Q: How does a binder grip a site that mixes oily and charged chemistry? Aromatic rings and leucines need covering, while the carboxylates beside them need water or a polar partner. That is the problem on UPF0225 protein Asuc_0343 from Actinobacillus succinogenes, and the binder is a nanobody.

Target sequence: MTALCPCQSGLDYADCCEPFHSFKTCPQTAEQLMRSRYCAYVLKNIDYVIQTTVPGQQAQLDKTLLQDWANDTSWTGLQIVRHQPAVSKIHSKVEFNAFFKVNDEKQTHNENSLFVKIDGRWYFVDSTVELPNQKHPCLCGSGKKFKHCCGAYL

Starting nanobody: EVQLVESGGGVVQPGGSLRLSCAASGFIFSSYYMYWYRQAAGIERELIASILVSGRTKYVDSVKGRFTISRDNSENTMYLQMNSLRAEDTGLYYCAAYRFRGFSLSVLAYWGQGTLVTVSS

A: Every structure and outcome here is a computed prediction, unverified by measurement. Numbering runs sequentially along each chain, without an antibody scheme. Initially, the binder's CDR1 and CDR2 loops meet a target helix carrying Leu65, Asp68, Trp69 and Asp72, while CDR3 places its Phe103 in an aromatic pocket.

Q: Does the candidate with Leu105→Lys and Ser106→Asn in CDR3 bind less well than the parent sequence, meaning the best design so far?

A: No, it is predicted to bind about as well, and the parent stays. Lys105 gives up leucine's packing against target Leu61 and Leu66 and lies against Thr128. Asn106 reaches target Leu66 and hydrogen-bonds to Asp126 and Thr128, which may compensate.

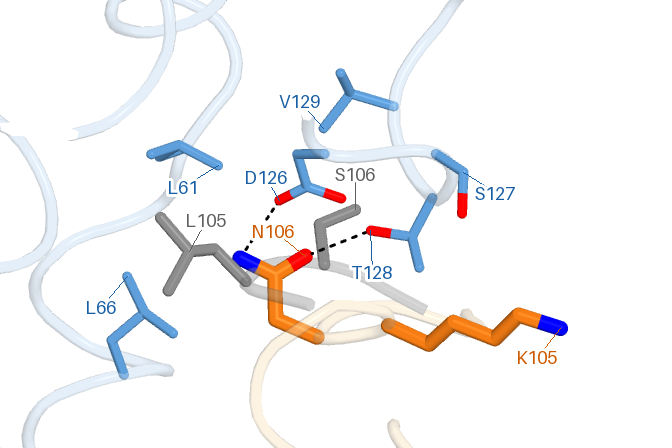
Leu105→Lys and Ser106→Asn near target Leu66, Asp126 and Thr128, with the old binder overlaid on the new pose: old side chains gray, new orange, target residues blue. These views use one predicted model apiece and draw its polar contacts as dashes; the discussion ignores those that don't recur across predictions.

Q: Say whether Val53→Gln in CDR2, with Phe103→Val, raises binding.

A: It doesn't; it lowers predicted binding, and both are dropped. In the parent, Val53 touches target Val102, and Phe103 sits among target Tyr38, Tyr41, Trp75, Phe96 and Ala98. Valine may be too short for that pocket, but this candidate cannot be placed reliably, and either mutation could be responsible.

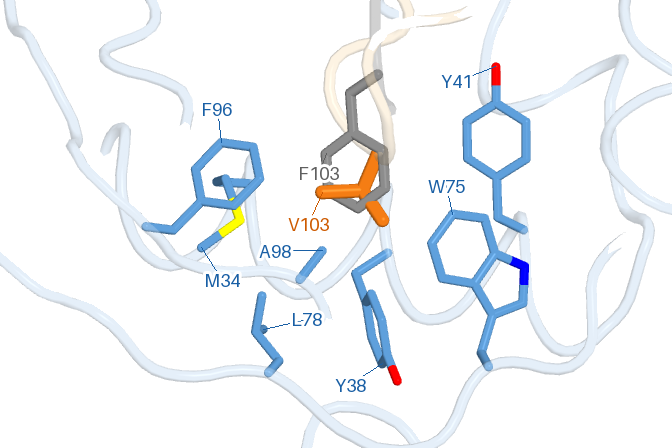
Phe103→Val with target Tyr38, Tyr41, Trp75 and Phe96.

Q: Could Gly102→Tyr and Phe103→Trp in CDR3 boost affinity?

A: No, modelled binding stays level, so the parent remains. Where glycine only grazes the target, Tyr102 rests against its His109. Trp103 keeps the aromatic neighbors and extends to target Met34 and Phe124. Lost packing elsewhere, including against target Leu61 and Leu65, may offset this.

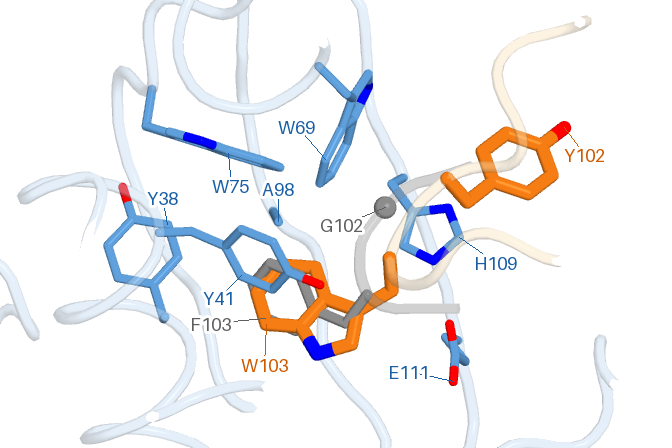
Gly102→Tyr and Phe103→Trp with target Tyr38, Tyr41, Trp75 and His109.

Q: Does the candidate with Tyr33→Phe in CDR1 and Ser104→Arg in CDR3 bind less well?

A: No, it is predicted to bind slightly better and becomes the parent sequence. Phe33 lacks the hydroxyl that bonds to target Asp72 but still lies along the helix. Arg104 keeps serine's contact with target Thr128, adding a salt bridge to Glu111 and a hydrogen bond to Ser127. A positive charge plausibly suits this acidic patch, though the two effects are not separated here.

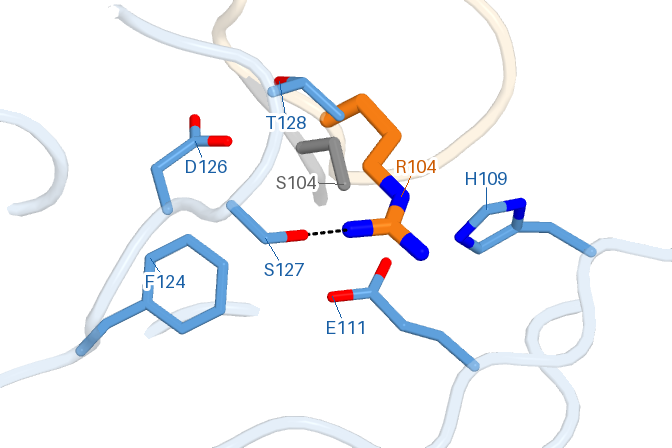
Ser104→Arg with target Glu111, Ser127 and Thr128.

Q: Say whether Tyr32→Phe in CDR1, with Arg101→Asp and Ser106→Asn in CDR3, raises binding.

A: It does, slightly, in the prediction, and all three carry forward. The contacts don't explain why. Binder position 32 has no stable target contact either way, position 101 only brushes the surface, and Asn106 loses serine's hydrogen bonds to target Thr128.

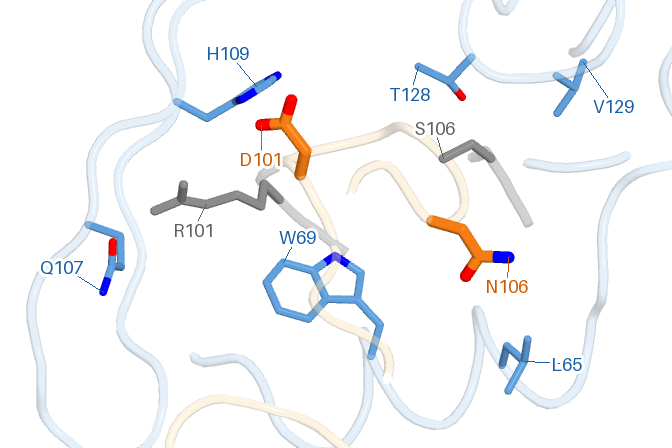
Arg101→Asp and Ser106→Asn with target Gln107, His109 and Thr128.

Q: Could the reversal Phe33→Tyr boost affinity?

A: No, binding is expected to stay level, and Phe33 remains. The hydroxyl bonds to target Asp72 again, while either ring packs against Trp69 and Asp72. That bond may only repay the cost of shedding water. This suggests Arg104 supplies the earlier small gain.

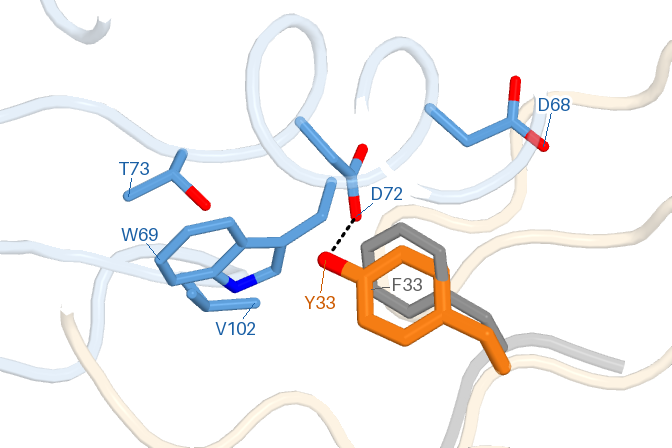
Phe33→Tyr with target Asp68, Trp69 and Asp72.

Q: Does the candidate with Gly102→Thr and Val107→Tyr in CDR3 bind less well than the parent sequence?

A: Yes, predicted binding is weaker, and neither is kept. Thr102 trades glycine's backbone hydrogen bond to target Trp69 for a bond to His109. Tyr107 reaches target Leu65, where valine has no lasting contact. The larger side chains may strain the loop, but their effects cannot be separated.

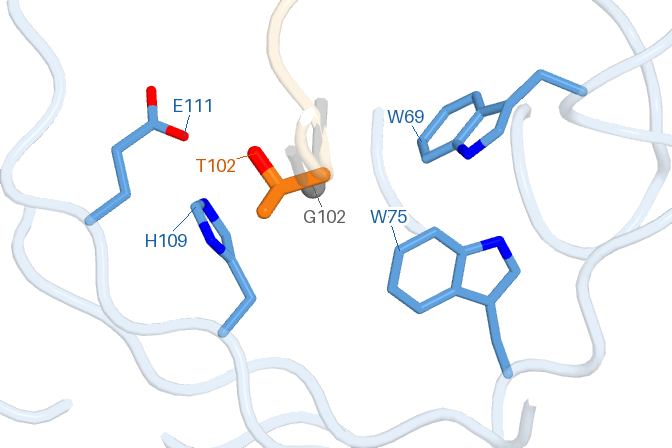
Gly102→Thr with target Trp69, Trp75 and His109.

Q: Say whether Tyr98→Leu and Arg104→Ser in CDR3 raise binding.

A: They don't; computed binding falls, so the parent stays. Leu98 hardly reaches target Leu65, against which tyrosine rests. Ser104 still touches target Thr128 but loses the salt bridge to Glu111, and binder Tyr35 loses its hydrogen bond to target Asp68. Both packing and polar losses could matter.

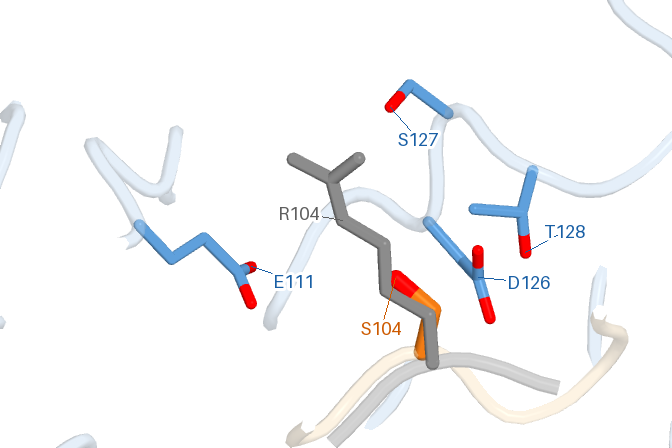
Arg104→Ser with target Glu111, Asp126 and Thr128.

Q: Could Leu52→Phe in CDR2 boost affinity?

A: No, it reduces predicted binding, and leucine stays. Both side chains lie against target Asp68 and Asp72, so the ring finds no new partner and may be awkward beside two carboxylates. Farther away, binder Gly102 loses its backbone bond to target Trp69.

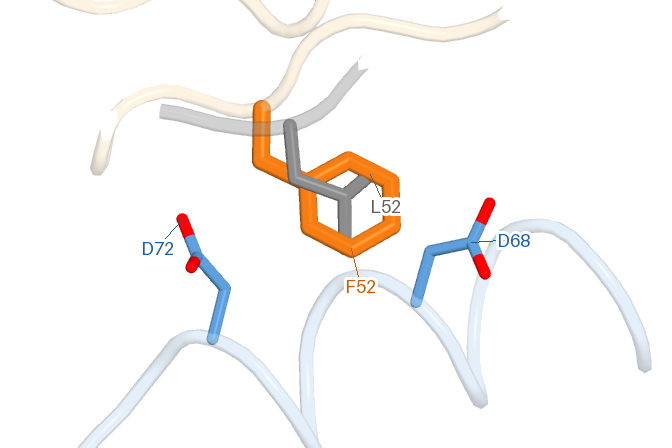
Leu52→Phe with target Asp68 and Asp72.

Q: Does the candidate with Arg56→Ser in CDR2 and Tyr98→Ile bind less well?

A: No, about as well in the model, and the parent is unchanged. Ser56 gives up a salt bridge to target Asp72, while Ile98 preserves the packing against target Leu65. The bridge seems dispensable, and an aliphatic side chain can apparently cover that leucine.

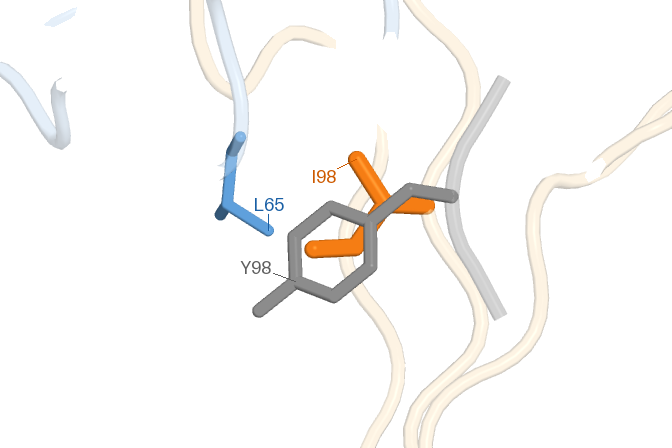
Tyr98→Ile with target Leu65.

Q: Say whether Arg56→Ser together with Phe103→Met raises binding.

A: It does, by a large predicted margin, and this becomes the parent sequence. Ser56 again loses the bridge. Met103 keeps phenylalanine's aromatic neighbors and its backbone bond to target Tyr41, and exchanges target Ala98 for Arg37 and His109, adding a backbone bond to the latter. Binder Leu105 also gains target Phe124.

Methionine is flexible, and its polarizable sulfur suits aromatic rings, so it may fit the pocket more comfortably. The previous candidate also has Ser56 and shows no gain, which hints at Met103, although neither mutation appears alone.

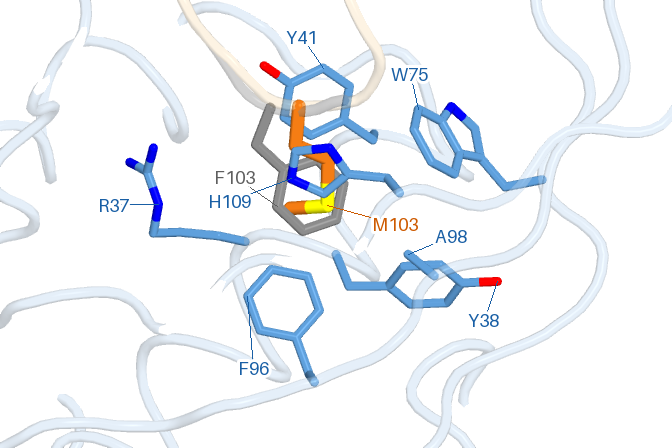
Phe103→Met with target Arg37, Tyr38, Tyr41, Trp75 and Phe96.

Q: Could Gly102→Phe boost affinity?

A: No, it sharply reduces modelled binding, and glycine stays. The backbone bond to target Trp69 disappears, and the ring enters the pocket used by binder Met103, which loses its contact with target Tyr38 and its bond to Tyr41. The two side chains probably compete. The tyrosine tolerated earlier at binder position 102, in a different sequence, rests only against target His109.

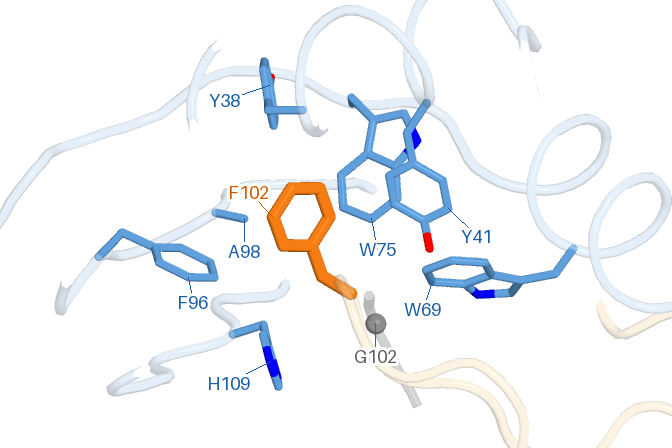
Gly102→Phe with target Tyr38, Tyr41, Trp69 and Trp75.

Q: Does the Val107→Pro candidate bind less well than the parent sequence?

A: No, it is predicted to bind better, and it carries forward. Both residues merely skim target Leu65. However, neighboring binder Asn106 now hydrogen-bonds to the backbone of target Thr128 and touches Val129, although binder Met103 loses its bond to target His109. Proline restricts the backbone and may hold CDR3 in a useful shape.

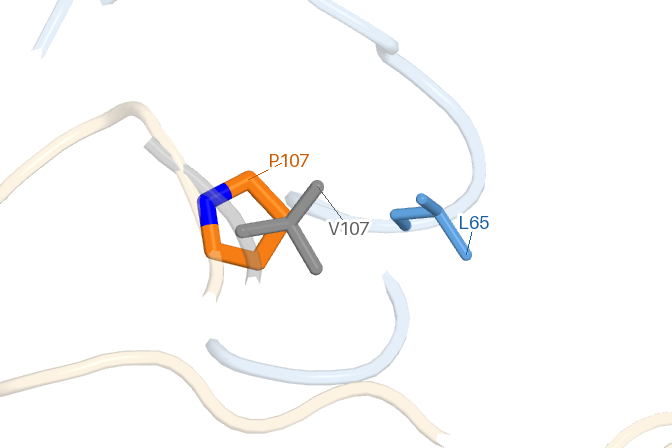
Val107→Pro with target Leu65.

Q: Say whether Leu52→Phe and Ser54→Thr in CDR2 raise binding.

A: They don't; predicted binding drops steeply, and both are discarded. Phe52 keeps leucine's partners, while Thr54 keeps serine's hydrogen bonds to target Asp72 and adds packing there. Crowding is plausible, and Phe52 alone is already unfavorable, but the contacts don't explain the size of the drop.

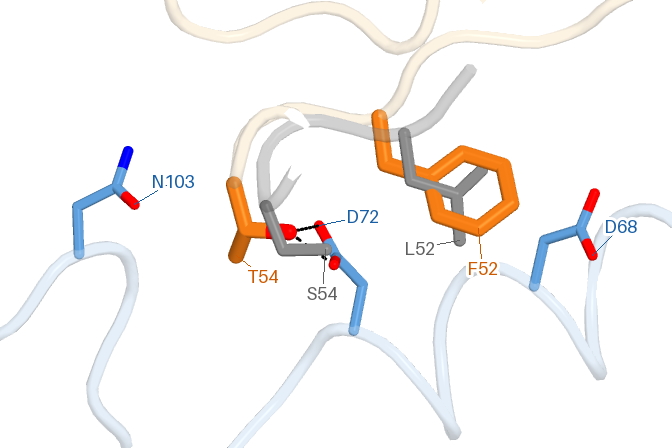
Leu52→Phe and Ser54→Thr with target Asp68, Asp72 and Asn103.

Q: Could Val53→Tyr and Pro107→Met boost affinity?

A: No, binding is expected to be far weaker, so the parent stays. Tyr53 adds contacts with target Trp69 and Thr73, and Met107 settles against target Leu65. Yet binder Asn106 lets go of target Thr128 and Val129. Losing proline's restraint may outweigh the added contacts, though the bulky tyrosine could also contribute.

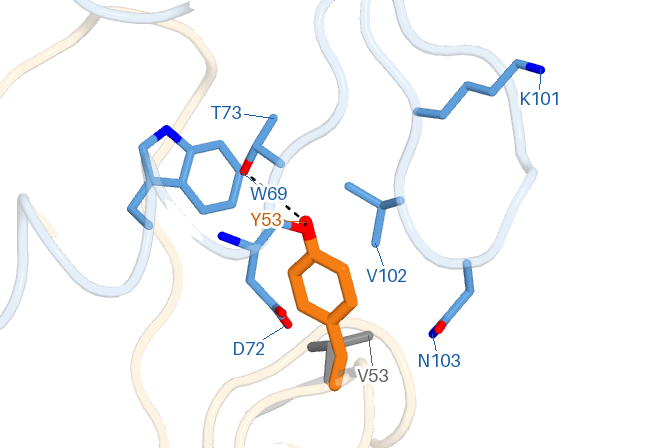
Val53→Tyr with target Trp69, Asp72, Thr73 and Asn103.

Q: Which candidate is best overall?

A: The Val107→Pro candidate, predicted to bind far better than the start. It also carries Tyr32→Phe, Tyr33→Phe, Arg56→Ser, Arg101→Asp, Phe103→Met, Ser104→Arg and Ser106→Asn.

Final nanobody: EVQLVESGGGVVQPGGSLRLSCAASGFIFSSFFMYWYRQAAGIERELIASILVSGSTKYVDSVKGRFTISRDNSENTMYLQMNSLRAEDTGLYYCAAYRFDGMRLNPLAYWGQGTLVTVSS

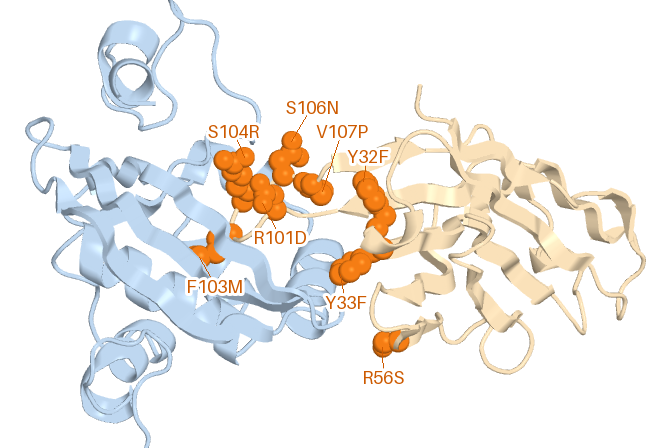
The final complex, with the target pale blue, the binder pale orange and side chains that differ from the start as orange spheres.

Q: What does this target want from a binder?

A: In CDR3, the predictions favor flexible, nonpolar Met103 in the aromatic pocket, Gly102 leaving it room, and Pro107 apparently shaping the loop. Binder Tyr98, Phe100 and Leu105 supply hydrophobic cover for the target's leucines. Arg104 seems modestly helpful, although its salt bridge is absent from the final model.

Along the target helix, they favor an aromatic ring at binder position 33, Leu52 and small, hydrogen-bonding Ser54 beside target Asp72, and binder Tyr35 and Lys58 as polar partners for target Asp68.

They disfavor candidates with extra bulk at binder positions 52 to 54, a short side chain at 103, or a ring at 102 that competes for the pocket. Added contacts alone do not reliably improve predicted binding.